Tuning a minibinder against a Blastomonas OB-fold protein

The target is a Zn-ribbon domain-containing OB-fold protein from an unclassified Blastomonas. Its binding site is a largely nonpolar surface of strands bordered by loops, and the binder is a helical miniprotein of 88 residues. All structures and binding effects described here, however plausible, are computed rather than measured.

Target sequence: MSAFQKALELGRIDLPCCNGCGRFHAPARLACPHCGATALQNRELRTTGTVLATTRVYRAPDEYHRSLVPYTLVLVAMDDDVILMGHTPEDAAIGDRLAAAPSGSQGAWHVQFRSLNDD

Starting binder: QIEPDPSLSDDEMVEKLRREFIKRAFRQYGVTDKKLQRLIYKYAELIKENMLHAVREFRATGDTEKLLRSFLAQAVLALEYAQEELAQ

Predicted structure:
């Protein structure tokens, strides 16, 4: 299980952070595009961000997400200046402020976004 | 820079927009590995129906921004699926 998935199970959203330039990078599978460093350290991401894009997903190739379709996917420009993808049960519009939280159960975790007004 | 051409068929519009947004994703995420590129195109084809739905919504609403942002999100989704497969 990836470090990203392990953190989700603990109630955190962790992403690689470059020790050389200090920027967060997502997804965790990519090297730092700014300095090429492999010295990335997972750090907890702030959960708030602004919606960049929404799309409806009707077709998914994996068994877990196929069980969830149809769902709304969002791309969110996180306040820590990295794009994070997740689900939302709400009607999200470009420019909305949302907060990310882990969602799921044993072995099947994903990121879910909700409006800040419903905490 | 990227504009829908409503005179195209749905399949043609998907092909054109999908290509442009996958190329944008390659630049944005630093994707240079050919194996990863091939996987991204594979997953973009597997989820093509999502893009067809976005085109049909665009034809009903005329909302260009929503269409383009949908393709951006679908291209990133294809990239994430490809990365998950490559990591296995």
């Amino acid at each position: 299980m990836s470090a990203f998935q392990k953190a989700l199970e603990l109630g955190r959203i962790d992403l690689p952070c470059c020790n050389g330039c200090g920027r967060f990078h997502a997804p965790a599978r990519l090297a730092c595009p700014h300095c090429g460093a492999t010295a990335l350290q997972n750090r907890e991401l702030r959960t708030t961000g602004t919606v960049l894009a929404t799309t409806r997903v009707y077709r998914a190739p994996d068994e877990y997400h196929r069980s969830l379709v149809p769902y709304t996917l969002v791309l969110v420009a996180m306040d820590d200046d990295v794009i994070l993808m997740g689900h939302t049960p709400e009607d999200a519009a470009i420019g909305d402020r949302l907060a990310a939280a882990p969602s799921g159960s044993q072995g099947a975790w994903h990121v879910q976004f909700r409006s800040l007004n419903d905490d | 820079q990227i504009e829908p051409d409503p005179s195209l068929s749905d399949d043609e519009m998907v092909e054109k927009l999908r290509r442009e947004f996958i190329k944008r994703a390659f630049r944005q995420y630093g994707v240079t590995d050919k194996k990863l590129q091939r996987l991204i195109y594979k997953y973009a084809e597997l989820i093509k129906e999502n893009m067809l739905h976005a085109v049909r919504e665009f034809r009903a609403t005329g909302d260009t921004e929503k269409l383009l942002r949908s393709f951006l999100a679908q291209a990133v989704l294809a990239l994430e699926y490809a990365q998950e497969e490559l990591a296995q």

At the outset, binder helix 3 lies across the target's strands, meeting Thr55, Val57, Leu73, Leu75 and Met85. Helix 2 follows the target loop from Tyr58 to Pro61, and helix 1 reaches target Pro27. Each step tests a substitution against the baseline, meaning the best design so far.

1. L72A scores below the starting design. Binder Leu72, in helix 3, rests against target Leu75, which alanine hardly reaches. Elsewhere, one hydrogen bond to the target backbone forms and another disappears. The likely cost is the lost packing between the two leucines, so Leu72 stays.

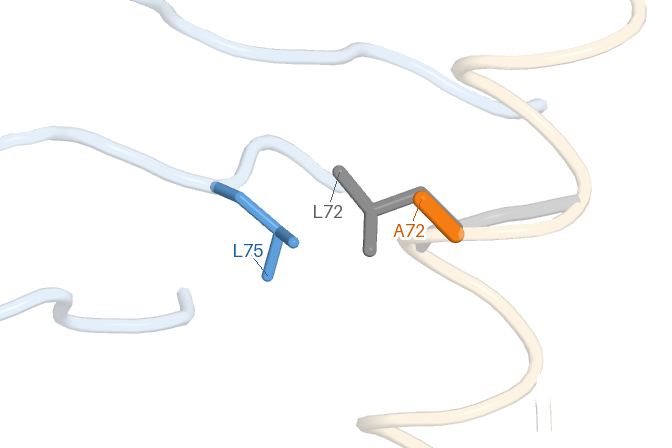
L72A beside target Leu75, with the old side chain in gray, the new one in orange and the target in blue. Throughout, dashed lines are the polar contacts of just the one model drawn; only those that persist from model to model count as bonds in the text.

2. A73R is predicted to be strongly deleterious. Binder Ala73 sits against target Thr55 and Leu75, and the arginine variant cannot be placed reliably on the target. A space suited to a methyl group probably cannot accommodate a long, charged side chain.

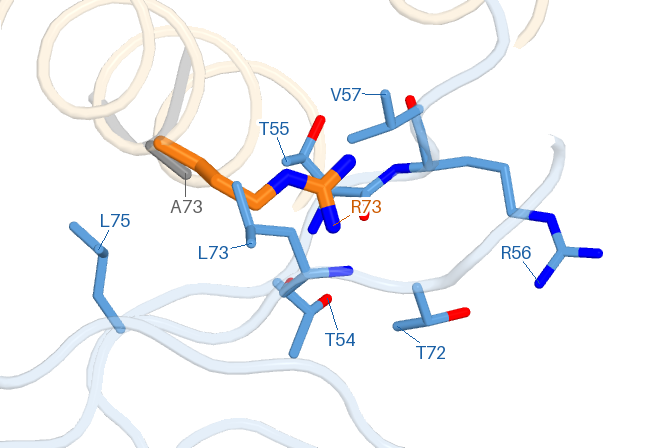
A73R overlaid on the earlier pose, near target Thr55, Val57, Leu73 and Leu75.

3. With Y43F, predicted affinity is essentially unchanged. Either ring at this helix 2 position lies against target Pro61, suggesting that the hydroxyl contributes little. A new hydrogen bond from binder Lys66 to target Thr54 brings no evident gain, and the baseline keeps Tyr43.

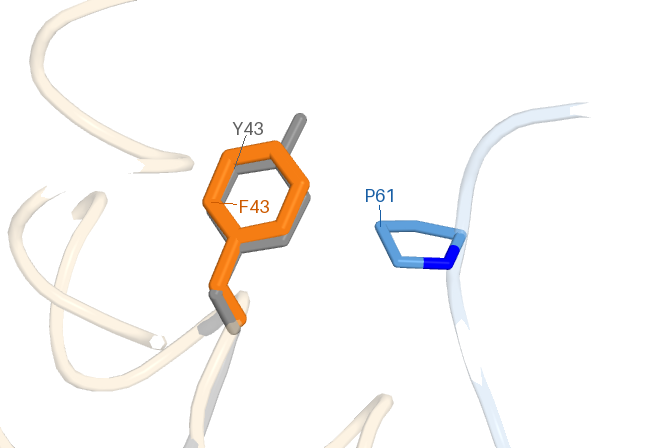
Y43F next to target Pro61.

4. L77M outperforms the baseline in silico. In helix 3, methionine keeps leucine's contacts with target Val57, Leu73 and Met85 and adds Ala60. Its longer, flexible side chain may fit this nonpolar patch better. Other contacts shift too: binder Tyr29 gains target Ala26 and Arg29, and binder Ile47 meets target Pro61, while binder Gln74 and Val76 lose their links to target Arg56 and Met85, respectively. L77M is carried forward.

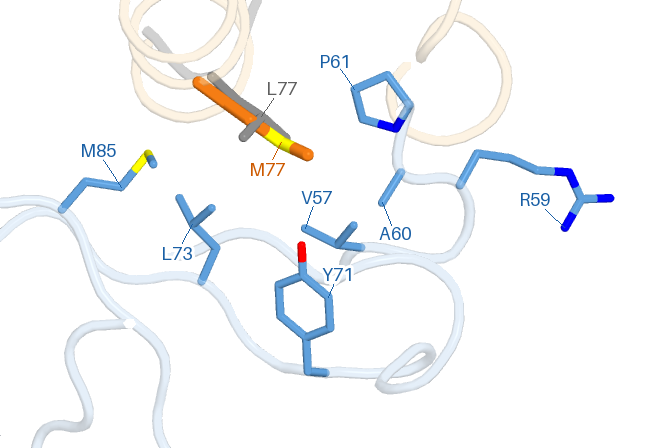
L77M among target Val57, Ala60, Leu73 and Met85.

5. I47E scores far below the new baseline. Binder Ile47, in helix 2, leans on target Pro61, whereas the glutamate variant has no dependable modelled position. A carboxylate is costly to remove from water, and a proline ring offers it no compensation, which may explain the result.

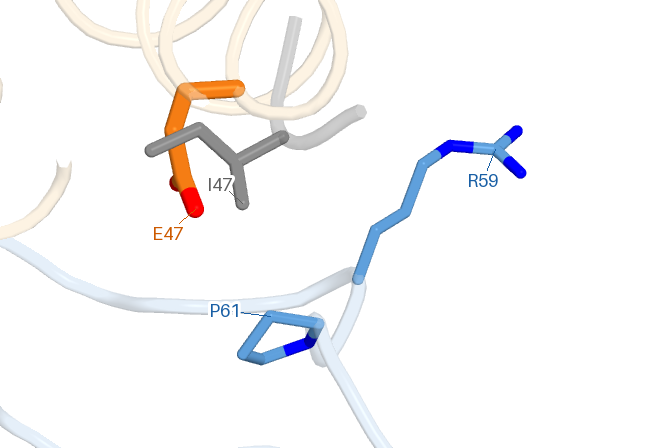
I47E near target Arg59 and Pro61.

6. Predicted affinity decreases sharply with A73N. Binder Ala73 fits against target Thr55 and Leu75, but no convincing complex emerges with asparagine. Since this smaller, uncharged residue fares poorly just as arginine does, the position seems to have little tolerance for added bulk or polarity.

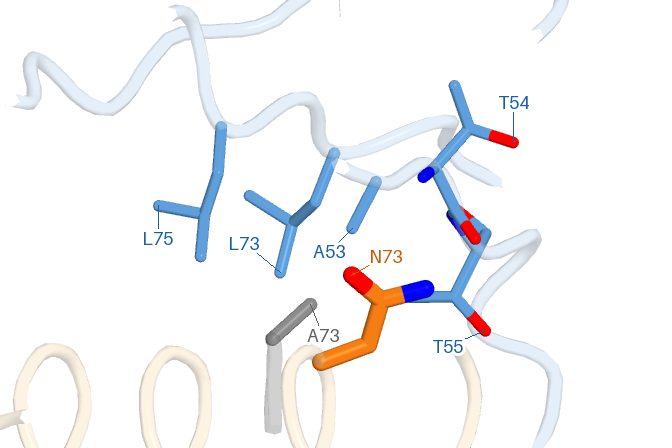
A73N with target Ala53, Thr55, Leu73 and Leu75.

7. H53E underperforms in silico. Both residues at this helix 2 position touch target Tyr58, but histidine's flat ring is probably the better partner for an aromatic side chain. Binder Met77 also loses target Ala60, and new hydrogen bonds to target Thr55 and Tyr71 do not make up the difference.

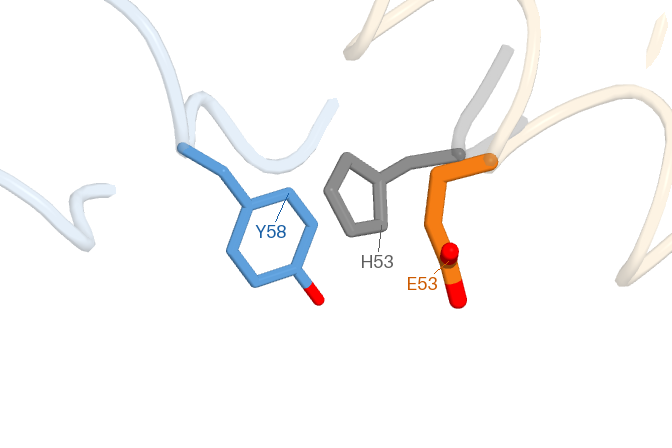
H53E alongside target Tyr58.

8. Q74R brings a large decrease in predicted affinity. Binder Gln74, in helix 3, touches and hydrogen-bonds to target Thr55. Arginine does both and also bonds to the backbone of target Arg56. Although binder Met77 loses target Ala60, the contacts do not explain so large a drop. Partly burying a positive charge is one possible cost.

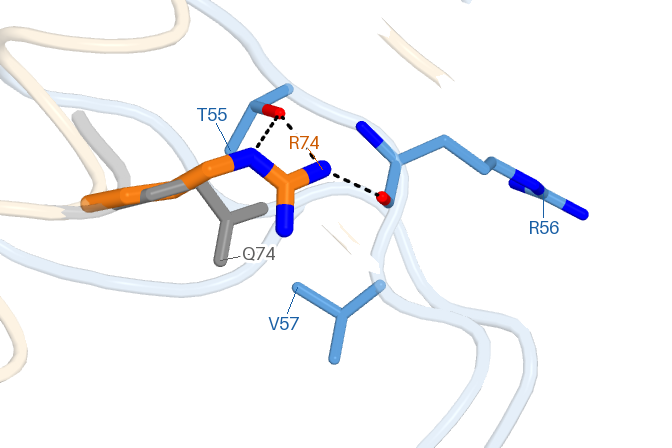
Q74R beside target Thr55, Arg56 and Val57.

9. Y81L scores far below the baseline. Leucine at this helix 3 position still meets target Pro61, as tyrosine does. However, binder Tyr29 loses target Ala26 and Arg29, and binder Ile47 loses target Pro61. Exchanging a flat ring for a branched side chain may alter how the other helices sit.

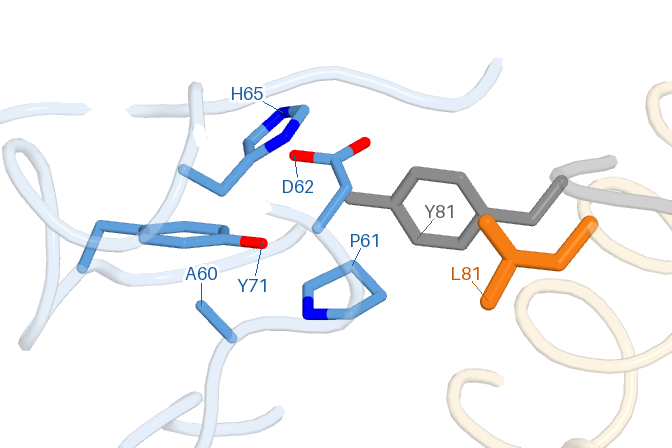
Y81L near target Pro61, His65 and Tyr71.

10. N50H is predicted to be highly deleterious. Binder Asn50, in helix 2, nestles against target Val57 and Arg59 and hydrogen-bonds to the backbone of Tyr58 and Arg59. With histidine, the binder's placement becomes uncertain. Backbone hydrogen bonds demand precise distances and angles, which the larger ring probably cannot reproduce.

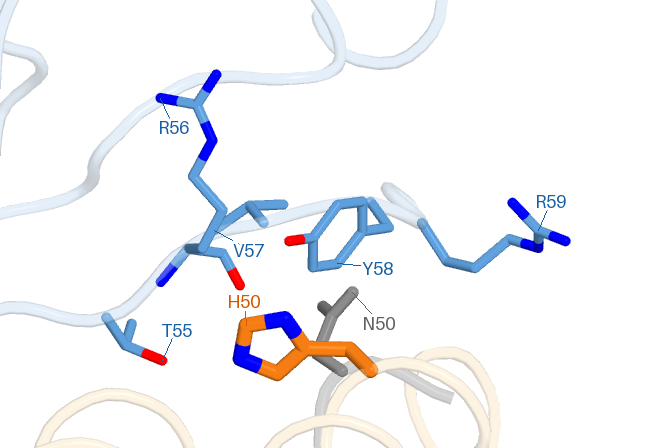
N50H superimposed on the earlier pose, with target Val57, Tyr58 and Arg59.

11. Predicted affinity increases with Y81F. Phenylalanine preserves the contact with target Pro61 and adds His65, although binder Ile47 eases away from that proline. Removing the hydroxyl may let the ring settle more comfortably between these target residues. Y81F joins L77M in the baseline.

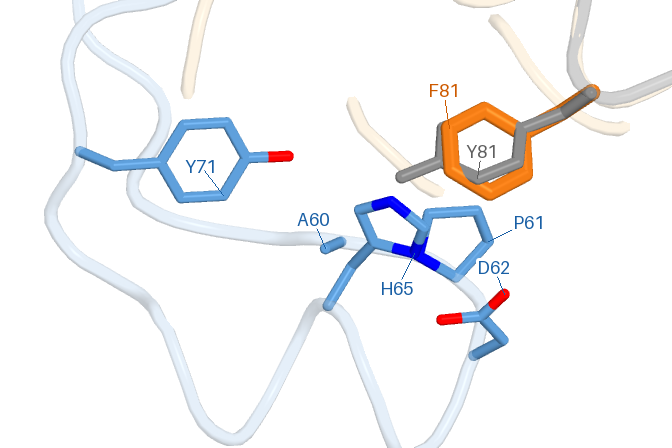
Y81F with target Pro61, Asp62, His65 and Tyr71.

12. F81W underperforms the updated baseline by a wide margin in silico. Tryptophan keeps target Pro61 but exchanges His65 for Ala60, while binder Met77 loses its own contact with that alanine. The bulkier ring may be intruding on its neighbour's space.

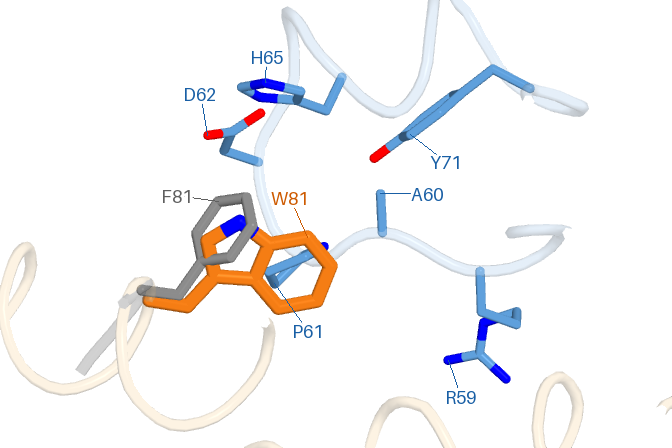
F81W among target Ala60, Pro61, His65 and Tyr71.

13. With M77K, predicted affinity decreases steeply. Binder Met77 lies against target Val57, Ala60 and Leu73, and the lysine variant yields no trustworthy arrangement. Lysine resembles methionine in length and flexibility but ends in a charge. As leucine and methionine both fit here, nonpolar character appears to be the main requirement.

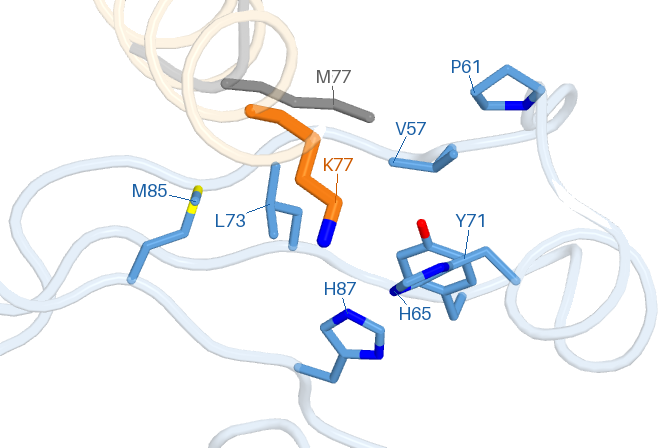
M77K near target Val57, Leu73 and Met85.

14. S70A scores below the baseline. Binder Ser70, in helix 3, only grazes target Thr54 and Thr55. Alanine makes no consistent contact, and the binder adopts a different orientation. The small hydroxyl may help position the helix despite its light touch.

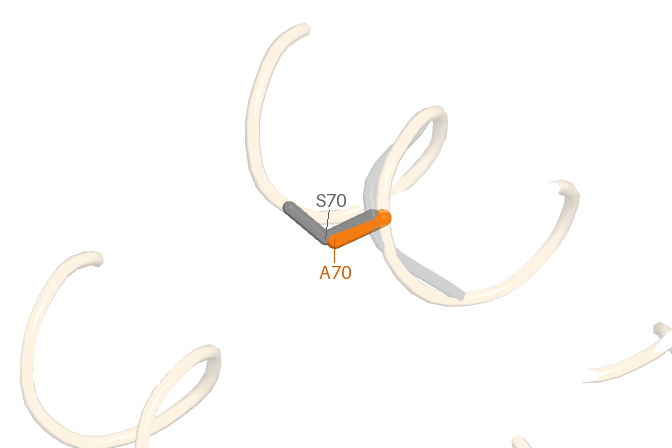
S70A with the old binder laid onto the new pose and no target residue close enough to draw.

15. I47D is predicted to be strongly deleterious. In this baseline, binder Ile47 merely brushes target Arg59 and Pro61, yet aspartate leaves the complex without a well-defined geometry. Both acidic substitutions thus fare badly despite the nearby arginine. Isoleucine may provide nonpolar cover or support the binder's own fold, but its sparse contacts cannot settle the question.

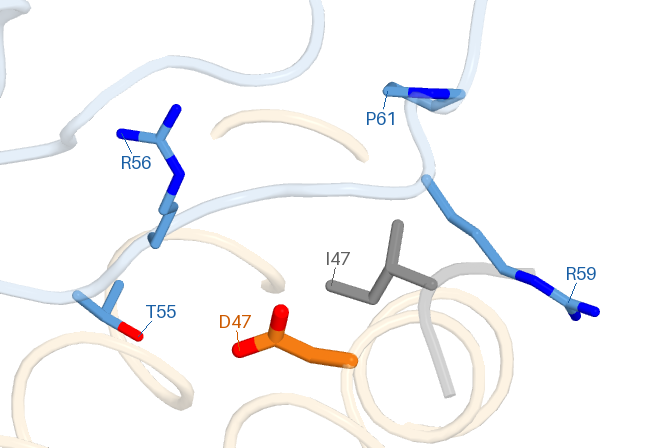
I47D with target Thr55, Arg56, Arg59 and Pro61.

16. S70Y scores far below the baseline. Serine fits lightly beside target Thr54 and Thr55, whereas tyrosine gives no reliable binding mode. There is probably too little room between helix and strand for a large ring. Ser70 stays, having outscored both a smaller and a larger replacement.

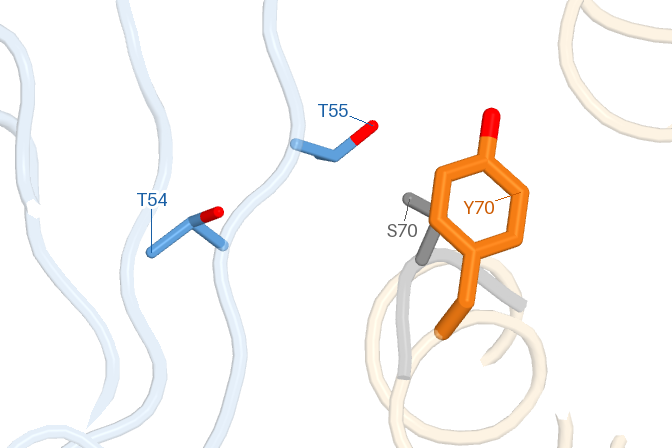
S70Y next to target Thr54 and Thr55.

17. R69Y is predicted to be neutral. Binder Arg69, in helix 3, lies along target Ala53 and Ile94 and hydrogen-bonds to the backbone of Leu52. Tyrosine retains the packing without that bond, suggesting that covering this surface matters more than the polar interaction. The baseline keeps Arg69.

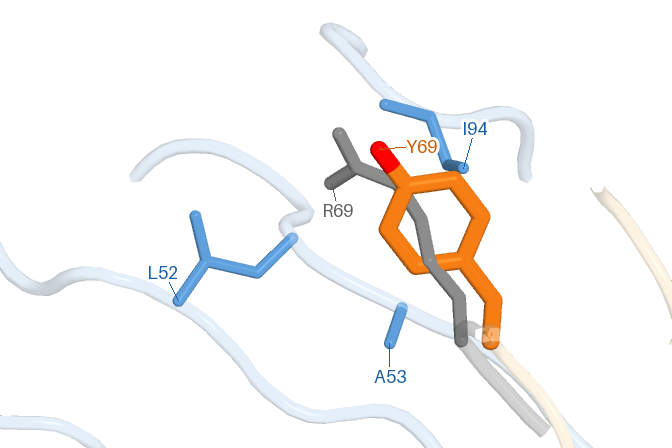
R69Y beside target Leu52, Ala53 and Ile94.

18. F81N scores about level with the baseline. Asparagine retains target Pro61 but gives up His65. Among several other shifts, binder Ile47 and Met77 gain target Pro61, while binder Glu49 loses target Arg59. These changes may balance out. An aromatic ring is evidently not required, and size alone cannot explain why asparagine is tolerated when leucine is not. Phe81 is retained.

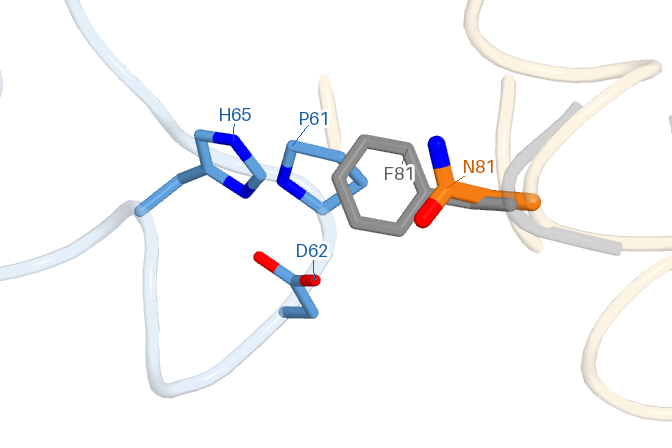
F81N near target Pro61, Asp62 and His65.

19. E80W is predicted to be beneficial. Binder Glu80, in helix 3, contacts only target Met85, while tryptophan also reaches Phe4, Leu15, Ala26, Pro27 and Leu84. Its broad ring probably covers a hydrophobic patch that glutamate leaves unused. Binder Tyr29 and Leu79 gain target Pro27 and binder Phe81 gains target Met85, though binder Met77 loses target Ala60. E80W is carried forward.

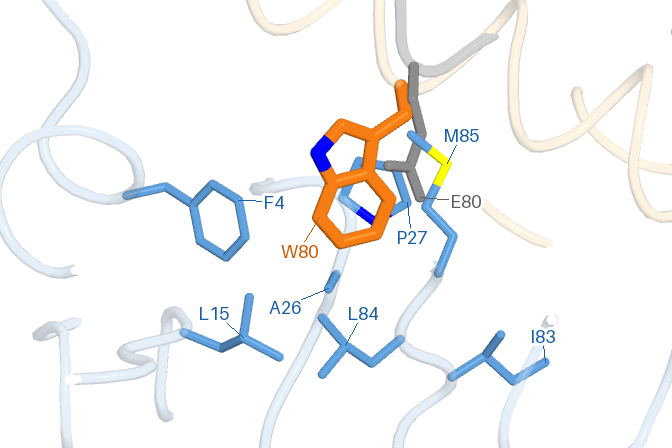
E80W among target Phe4, Leu15, Ala26, Pro27, Leu84 and Met85.

The best design overall is L77M+Y81F+E80W. It scores far above the starting binder, and its interface is predicted with confidence.

Final binder: QIEPDPSLSDDEMVEKLRREFIKRAFRQYGVTDKKLQRLIYKYAELIKENMLHAVREFRATGDTEKLLRSFLAQAVMALWFAQEELAQ

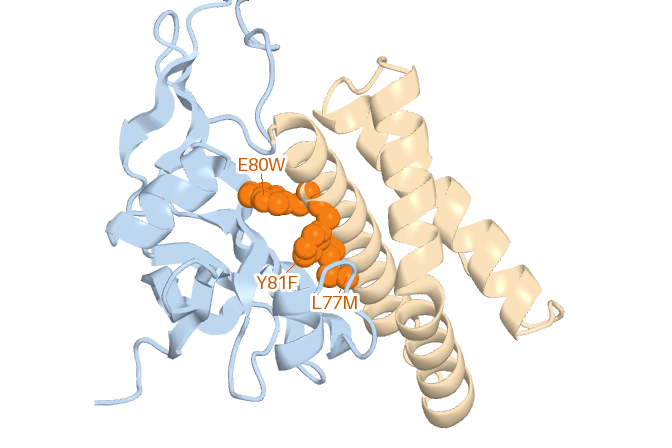
The final complex, with the target in pale blue, the binder in pale orange and the side chains of L77M+Y81F+E80W as orange spheres.

Against this target, the predictions favor a binder helix with a nonpolar face shaped to the strands. Binder Leu72, Ala73 and Val76 cover target Leu75, with leucine's reach preferred at 72 and alanine's small size at 73. A flexible, hydrophobic methionine at binder position 77 suits target Val57, Leu73 and Met85, and a large aromatic at 80 suits the patch around target Phe4, Leu15 and Leu84. At binder position 81, phenylalanine fits against target Pro61 and His65, although asparagine scores similarly.

Around this core, the predictions favor well-placed, uncharged polar groups: binder Asn50 bonding to the backbone of target Tyr58 and Arg59, binder Gln74 bonding to target Thr55, and binder Ser70 close by. They also favor keeping binder Ile47 near target Pro61 and binder His53 against target Tyr58. Binder positions 43 and 69 are more forgiving, accepting phenylalanine and tyrosine, respectively.

The predictions disfavor acidic residues at binder positions 47 and 53, positive charges at 73, 74 and 77, added bulk at 50, 70 and 73, trimming to alanine at 70 and 72, and leucine or tryptophan at 81. The modelled gains come from extending nonpolar contact where there is room, while leaving the close-fitting small and polar residues in place.